# Fitting a helical minibinder to methylmalonyl-CoA epimerase

A surface that mixes nonpolar side chains with lysine, arginine and exposed backbone poses a problem of balance: a binder must shield the nonpolar groups from water without leaving buried polar ones unpaired. The site considered here, on methylmalonyl-CoA epimerase from Alphaproteobacteria, was such a surface, and the binder was a helical protein of 79 residues.

Target sequence: MNEELKEESLIPAIEIDHIGHAVPNLEIAINNYQRIFGMLASDIKVVEQQGIRIAYLSLGNVKIELMEPLNDKSPINKFLARNPKGGIHHYCIVTNDINSSYDRSVSNQLNVLNKPTKGHHGRNLYFIHPSETNGALIEIEEPAKKQ

Starting binder: SAAEQFAEFVRQELEGLHNAVDEADAIAEASGGEEDKDRADFLSLQYFFLTLAFSDYEDNPGDKELEQQLLDIIEGARQ

Predicted starting complex, target first:
């Protein structure tokens, strides 16, 4: 990576943590990933608080997060109404100093959707509005804490 | 408790935002206008964020930092 380019960027990208793939049927999507690409899925987990059923497919350091709506209140229902066969809902880029990256984002009038908010595992995150990033919903997350 | 009262407040905000998304989507479908579609998309994204953040609060009730973050998201959704 070009260190000069990163030092001049608003949100220096380190790696992709995960890709959120919304699907209408989780079991079919798992089977398709396994059959087509030979990827092994985790067990299906029901996350009632988030209104989704999820499974993970790992490849190297990246995870595919397959998400299916659990019910009519699911926050991904609108996405699937517009993408009934499924689609990439978001992906997550890791940056080392999330507060500095957020401050630069705001100072440079980048359309961000929230202040850094502590997510699961205690990692702060925020989202960039897709209008800034060619239609992709991009999550910015701090690195996993060592230990 | 205060944490249970805060959680119930956020649940009511989530329900209101869900209804606002449905209303904005109906307006966008009827008008076909880009501004109406952008509004519906914005609200849908805010509903997604509030759902995720509230899930973390439900695992950590009473956490004051999470409460402030939830209030910030709720305020942002009113734009």
């Amino acid at each position: 990576m070009n260190e000069e380019l990163k030092e001049e960027s608003l949100i220096p990208a380190i790696e992709i943590d995960h890709i959120g793939h919304a699907v209408p049927n989780l079991e079919i999507a798992i089977n398709n990933y396994q059959r087509i690409f030979g990827m092994l899925a985790s067990d299906i987990k029901v996350v009632e608080q988030q209104g989704i059923r999820i499974a993970y497919l790992s490849l190297g350091n990246v995870k595919i997060e397959l998400m299916e709506p659990l019910n009519d209140k699911s926050p991904i229902n609108k996405f699937l109404a517009r993408n009934p066969k499924g689609g990439i809902h978001h992906y997550c880029i890791v940056t080392n100093d999330i507060n500095s990256s957020y401050d630069r984002s705001v100072s440079n009038q980048l359309n961000v959707l929230n202040k850094p908010t502590k997510g699961h595992h205690g990692r702060n995150l925020y989202f960039i509005h897709p209008s800034e990033t060619n239609g992709a919903l991009i999550e910015i997350e701090e690195p996993a804490k060592k230990q | 408790s205060a944490a249970e009262q805060f959680a119930e407040f956020v649940r009511q905000e989530l329900e209101g935002l869900h209804n606002a998304v449905d209303e904005a989507d109906a307006i966008a479908e009827a008008s076909g206008g880009e501004e109406d579609k952008d509004r519906a998309d914005f609200l849908s994204l805010q509903y997604f964020f509030l759902t995720l953040a509230f899930s973390d609060y439900e695992d950590n009730p009473g956490d004051k930092e999470l409460e402030q973050q939830l209030l910030d998201i709720i305020e942002g959704a009113r734009q």

All structures and binding effects were computed with a model rather than measured. Each step made a mutation in the parent sequence, the best binder up to that point, and only improvements were carried forward.

## Polar contacts at the rim

The first step, D41K, reversed the charge of binder Asp41, which formed a salt bridge from helix 2 to target Arg82. The predicted effect was neutral. Lysine only grazed the arginine, but a new bridge between binder Asp63 and target Lys118 may have compensated.

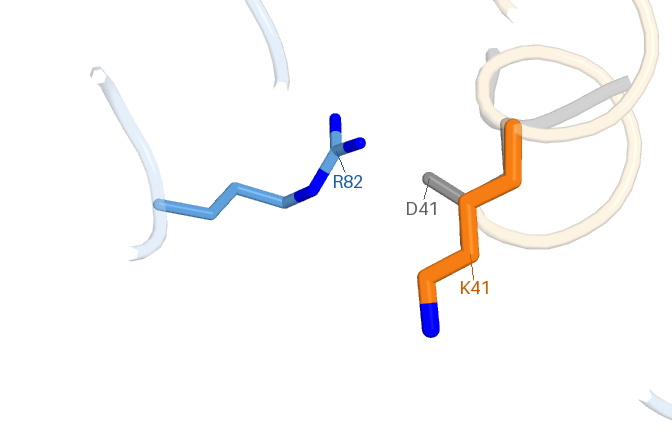
D41K beside target Arg82, with the old side chain in gray, the new one in orange and the target in blue. The close-ups each come from a single predicted structure, whose polar contacts are dashed; the discussion ignores those that don't recur across predictions.

On binder helix 1, Asp25 lay against target Lys78 and paired with its charge. D25L had a negative predicted effect. The variant could not be placed reliably, but leucine presumably offered too little in exchange for the salt bridge.

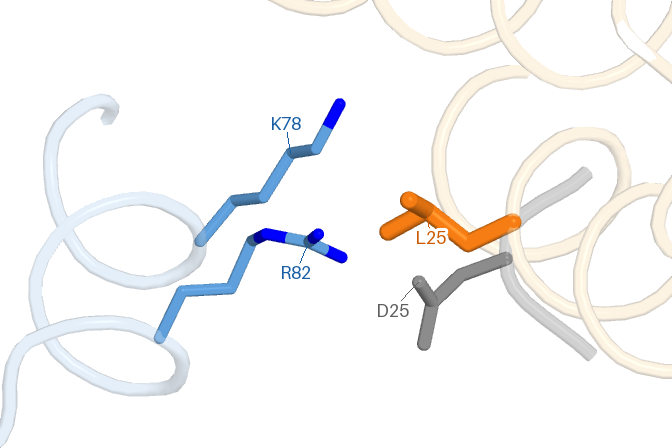
D25L with target Lys78 and Arg82.

Q69Y replaced a helix 3 glutamine that touched target Thr117 and hydrogen-bonded to the backbone of Pro116 and Lys118. The predicted effect was strongly negative. No dependable pose emerged; a rigid aromatic ring may have been too bulky so close to the target backbone.

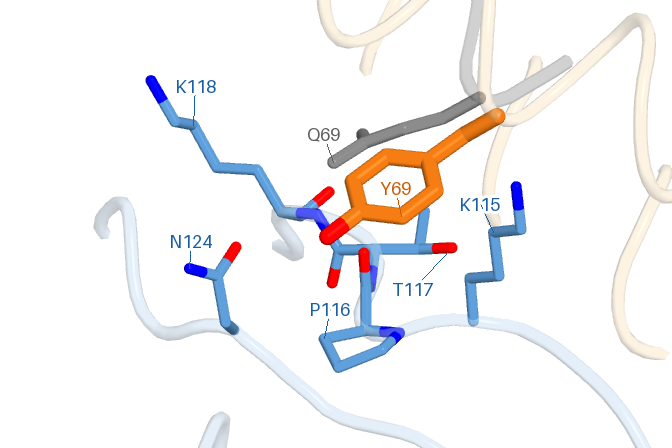
Q69Y laid onto the earlier design's pose, with target Pro116, Thr117 and Lys118.

## Along the central helix

Binder Phe49, in the middle of helix 2, rested on target Phe127. With F49I, the predicted effect was strongly positive, and the variant became the parent sequence. Isoleucine kept that contact and also reached target Leu113 and Asn114, suggesting that a branched aliphatic group fitted this patch better than a flat ring.

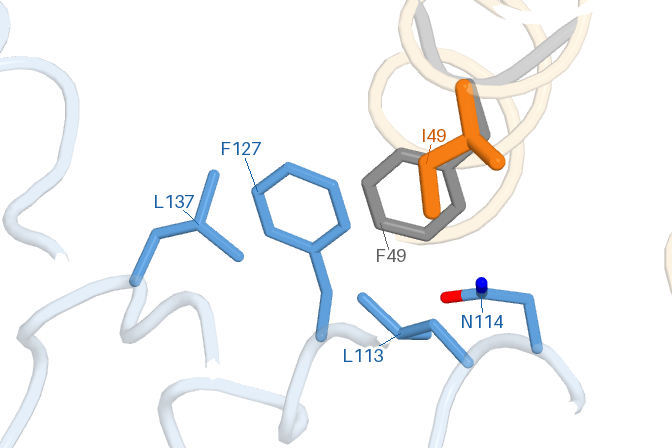
F49I among target Leu113, Asn114, Phe127 and Leu137.

Y47F removed the hydroxyl of binder Tyr47, a residue that covered target Pro75 and hydrogen-bonded to the Lys73 backbone. The prediction hardly moved. Phenylalanine lay against both residues, while binder His18 gained a hydrogen bond to the backbone of target Asp72. The hydroxyl appeared dispensable with the ring in place.

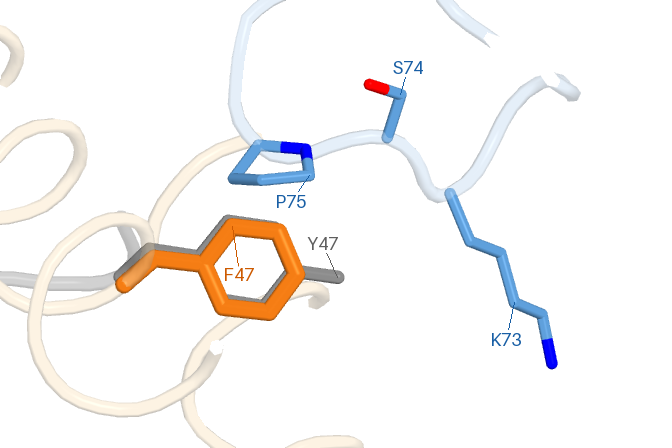
Y47F beside target Lys73, Ser74 and Pro75.

Binder Gln46 hydrogen-bonded to the backbone of target Leu113 before the mutation Q46D, whose predicted effect was negligible. The shorter aspartate found no lasting partner. Changes elsewhere may have cancelled out: binder Glu15 gained a salt bridge to target Lys73, for example, while binder Glu65 lost one to target Lys118.

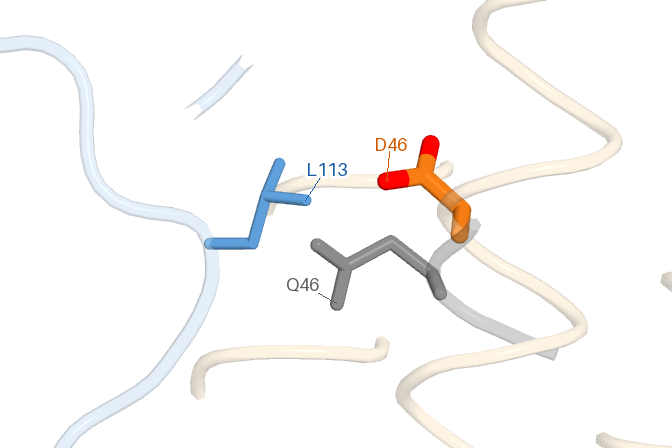
Q46D next to target Leu113.

A40L enlarged a helix 2 alanine that had no stable contact with the target. Predicted binding was essentially unchanged. Leucine made no stable contact either, so its extra nonpolar surface probably went unused.

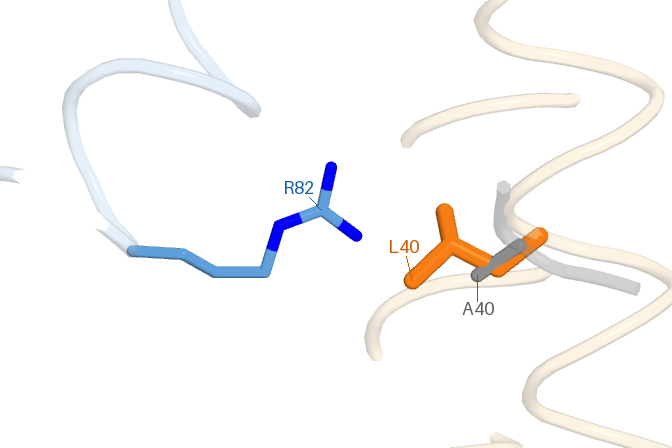
A40L with target Arg82.

## The flank of the first helix

Binder Leu14 also lacked a consistent target partner. For L14M the predicted effect was positive, and the mutation was kept. Methionine just brushed target Gln49; binder Gln69 gained a hydrogen bond to target Thr117, and binder Ser55 lost its packing against target Gln49 and Gln50. These mixed changes did not clearly explain the gain.

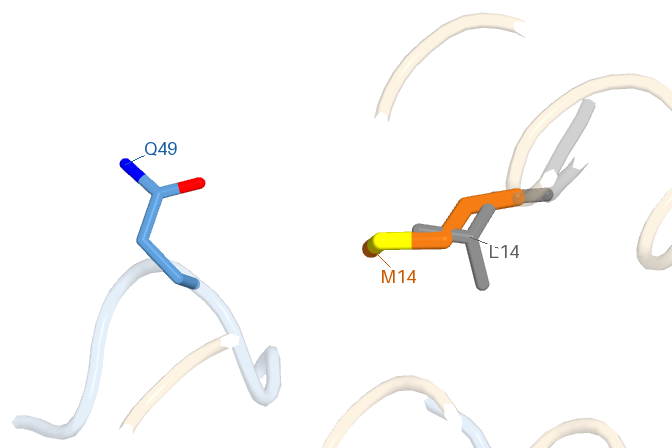
L14M near target Gln49.

## The patch around target Phe127

I49V trimmed one carbon from binder Ile49, which touched target Leu113, Asn114 and Phe127. This step had a negative predicted effect. Valine retained the latter two contacts, but both it and binder Phe42 failed to reach target Leu113. Branching alone was apparently insufficient without the length of isoleucine.

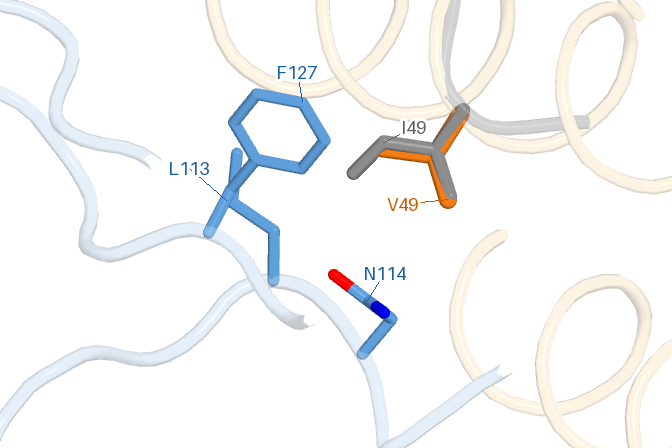
I49V with target Leu113, Asn114 and Phe127.

One helical turn along, binder Leu52 nestled against target Gln50, His120, Leu125 and Phe127. L52Q put an amide there, and the predicted effect was negative. Glutamine only skimmed Gln50, Leu125 and Phe127, and binder Gln69 lost its hydrogen bond to target Thr117. Looser packing was a plausible cause, at least in this parent sequence.

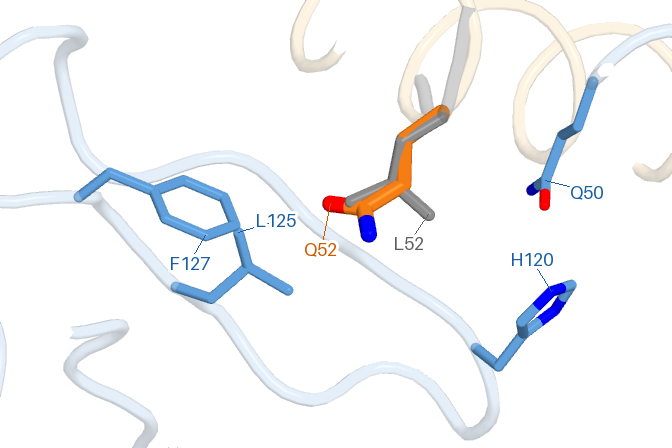
L52Q among target Gln50, His120, Leu125 and Phe127.

I49E introduced a carboxylate where binder Ile49 met target Leu113, Asn114 and Phe127. A large negative effect was predicted. The geometry of the complex was uncertain, but stripping water from a charge against a mostly nonpolar patch would be expected to be costly.

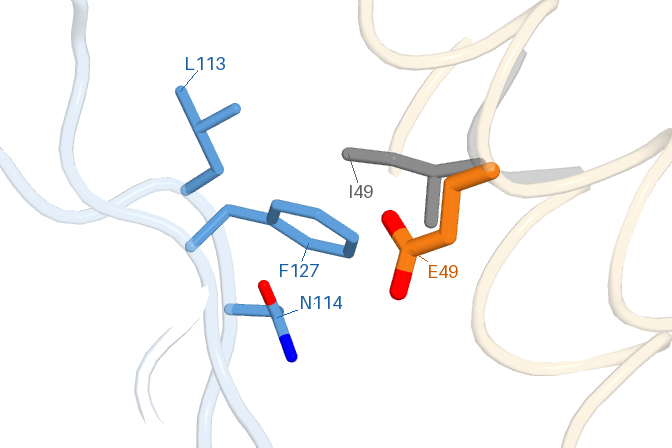
I49E with target Leu113, Asn114 and Phe127.

## The basic edge at target Lys78 and Arg82

Binder Ser44, on helix 2, made only glancing contact with target Pro75 and Lys78. The predicted effect of S44E was positive, so it joined the parent sequence. Glutamate formed a salt bridge with target Arg82, while binder Asp41 lost its own. Since one bridge replaced another, the benefit probably came from a better-placed acid.

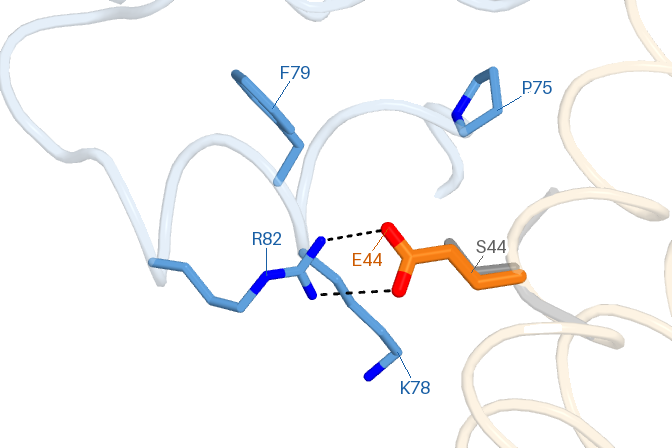
S44E with target Pro75, Lys78, Phe79 and Arg82.

D25F exchanged binder Asp25, still paired with target Lys78, for an aromatic residue. Little change was predicted. The ring lay against the lysine, and binder Glu44 gained a hydrogen bond to the backbone of target Phe79. Together these may have offset the lost bridge as leucine had not, although the two mutations were made in different parent sequences.

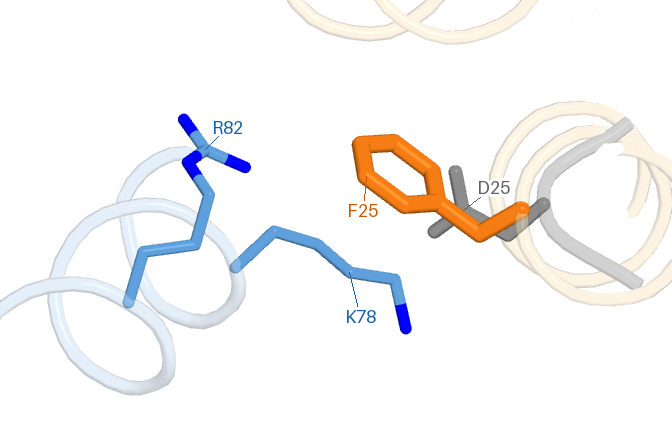
D25F beside target Lys78 and Arg82.

## The target segment around Lys118 and its neighbors

By this point, binder Gln69 touched target Thr117 and hydrogen-bonded to it, to Asn124 and to the Lys118 backbone. Q69D was neutral in its predicted effect. Aspartate preserved the Thr117 packing and the backbone bond. Taken with the tyrosine result, this suggested a preference for a modestly sized polar group able to meet the backbone.

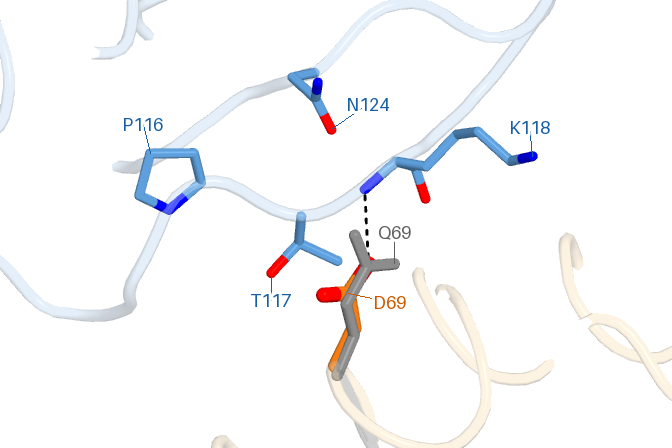
Q69D with target Pro116, Thr117, Lys118 and Asn124.

D72E lengthened binder Asp72, which leaned on target Lys115 from helix 3. There was no appreciable predicted effect. Glutamate added a salt bridge to that lysine, but binder Glu65 lost its bridge to target Lys118, perhaps making an even trade.

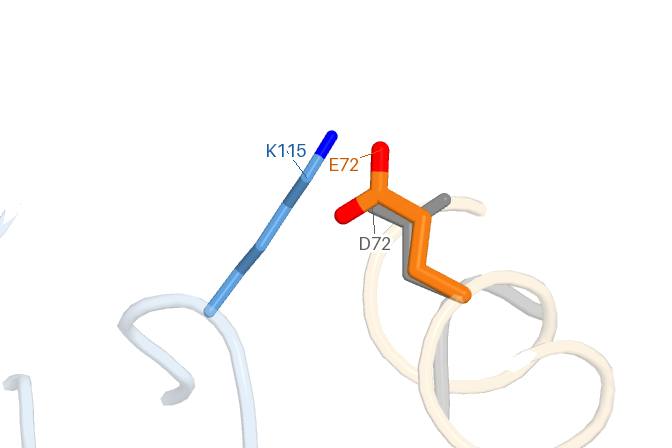
D72E next to target Lys115.

Late in helix 2, binder Asp56 sat against target Gly119. D56V gave a positive predicted effect and was carried forward. Valine covered both Gly119 and His120, and binder Ser55 regained its packing against target Gln49 and Gln50. A small nonpolar group probably suited this close approach better than an acid with no salt bridge.

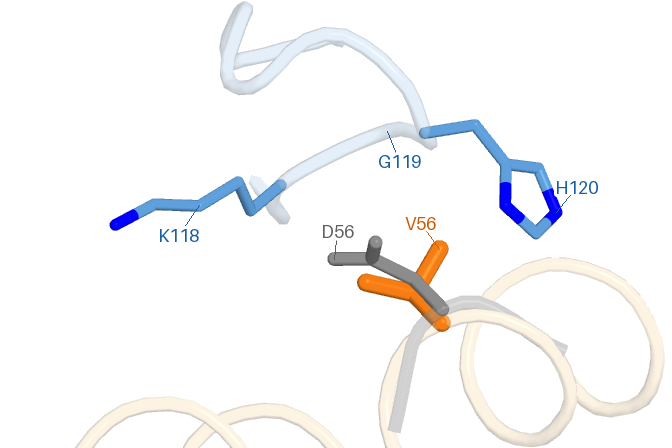
D56V with target Lys118, Gly119 and His120.

L52E placed a charge at binder Leu52, which now contacted target Gln50 and Phe127. The predicted effect was roughly neutral. Glutamate kept only the Gln50 contact, and binder Ser55 lost its own contact there. Leucine may have contributed less in this parent sequence, but the contacts did not settle why glutamate was tolerated when glutamine had not been.

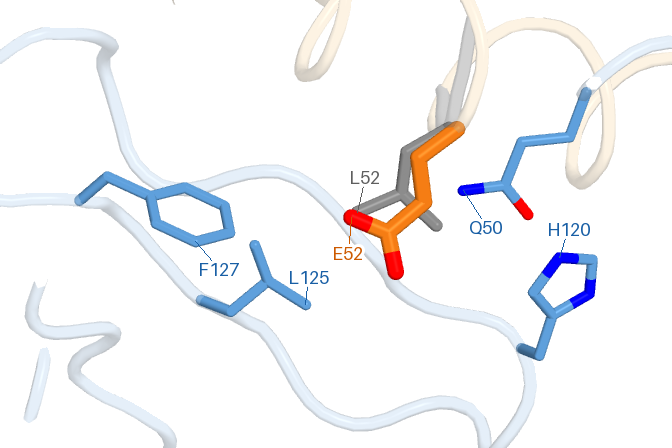
L52E among target Gln50, His120, Leu125 and Phe127.

## The whole interface

The best design carried L14M+S44E+F49I+D56V, with a strongly positive predicted effect relative to the start and a confidently modelled interface.

Final binder: SAAEQFAEFVRQEMEGLHNAVDEADAIAEASGGEEDKDRADFLELQYFILTLAFSVYEDNPGDKELEQQLLDIIEGARQ

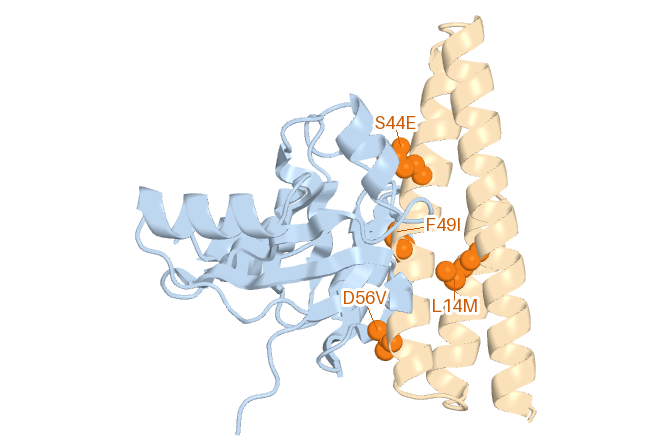
The final complex, with the target in pale blue, the binder in pale orange and the side chains changed from the start as orange spheres.

The predictions favored a binder with a nonpolar face on helix 2, where Leu45, Phe48 and Ile49 covered a target surface including Pro75, Leu113, Phe127 and Leu137. Binder position 49 was especially selective, preferring isoleucine to an aromatic ring, a shorter branch or, by a wide margin, an acid. Valine was favored at position 56 and, for less evident reasons, methionine at 14. Neither polar replacement improved on leucine at 52.

Around that face, the predictions favored glutamate at binder position 44 to meet target Arg82, aspartate or phenylalanine at 25 against target Lys78, and glutamine or aspartate at 69 to hydrogen-bond with the target backbone. They argued against glutamate at 49, tyrosine at 69 and, in the backgrounds tried, leucine at 25 and glutamine at 52. Bulk that reached nothing brought no predicted benefit, and a new salt bridge did not guarantee one.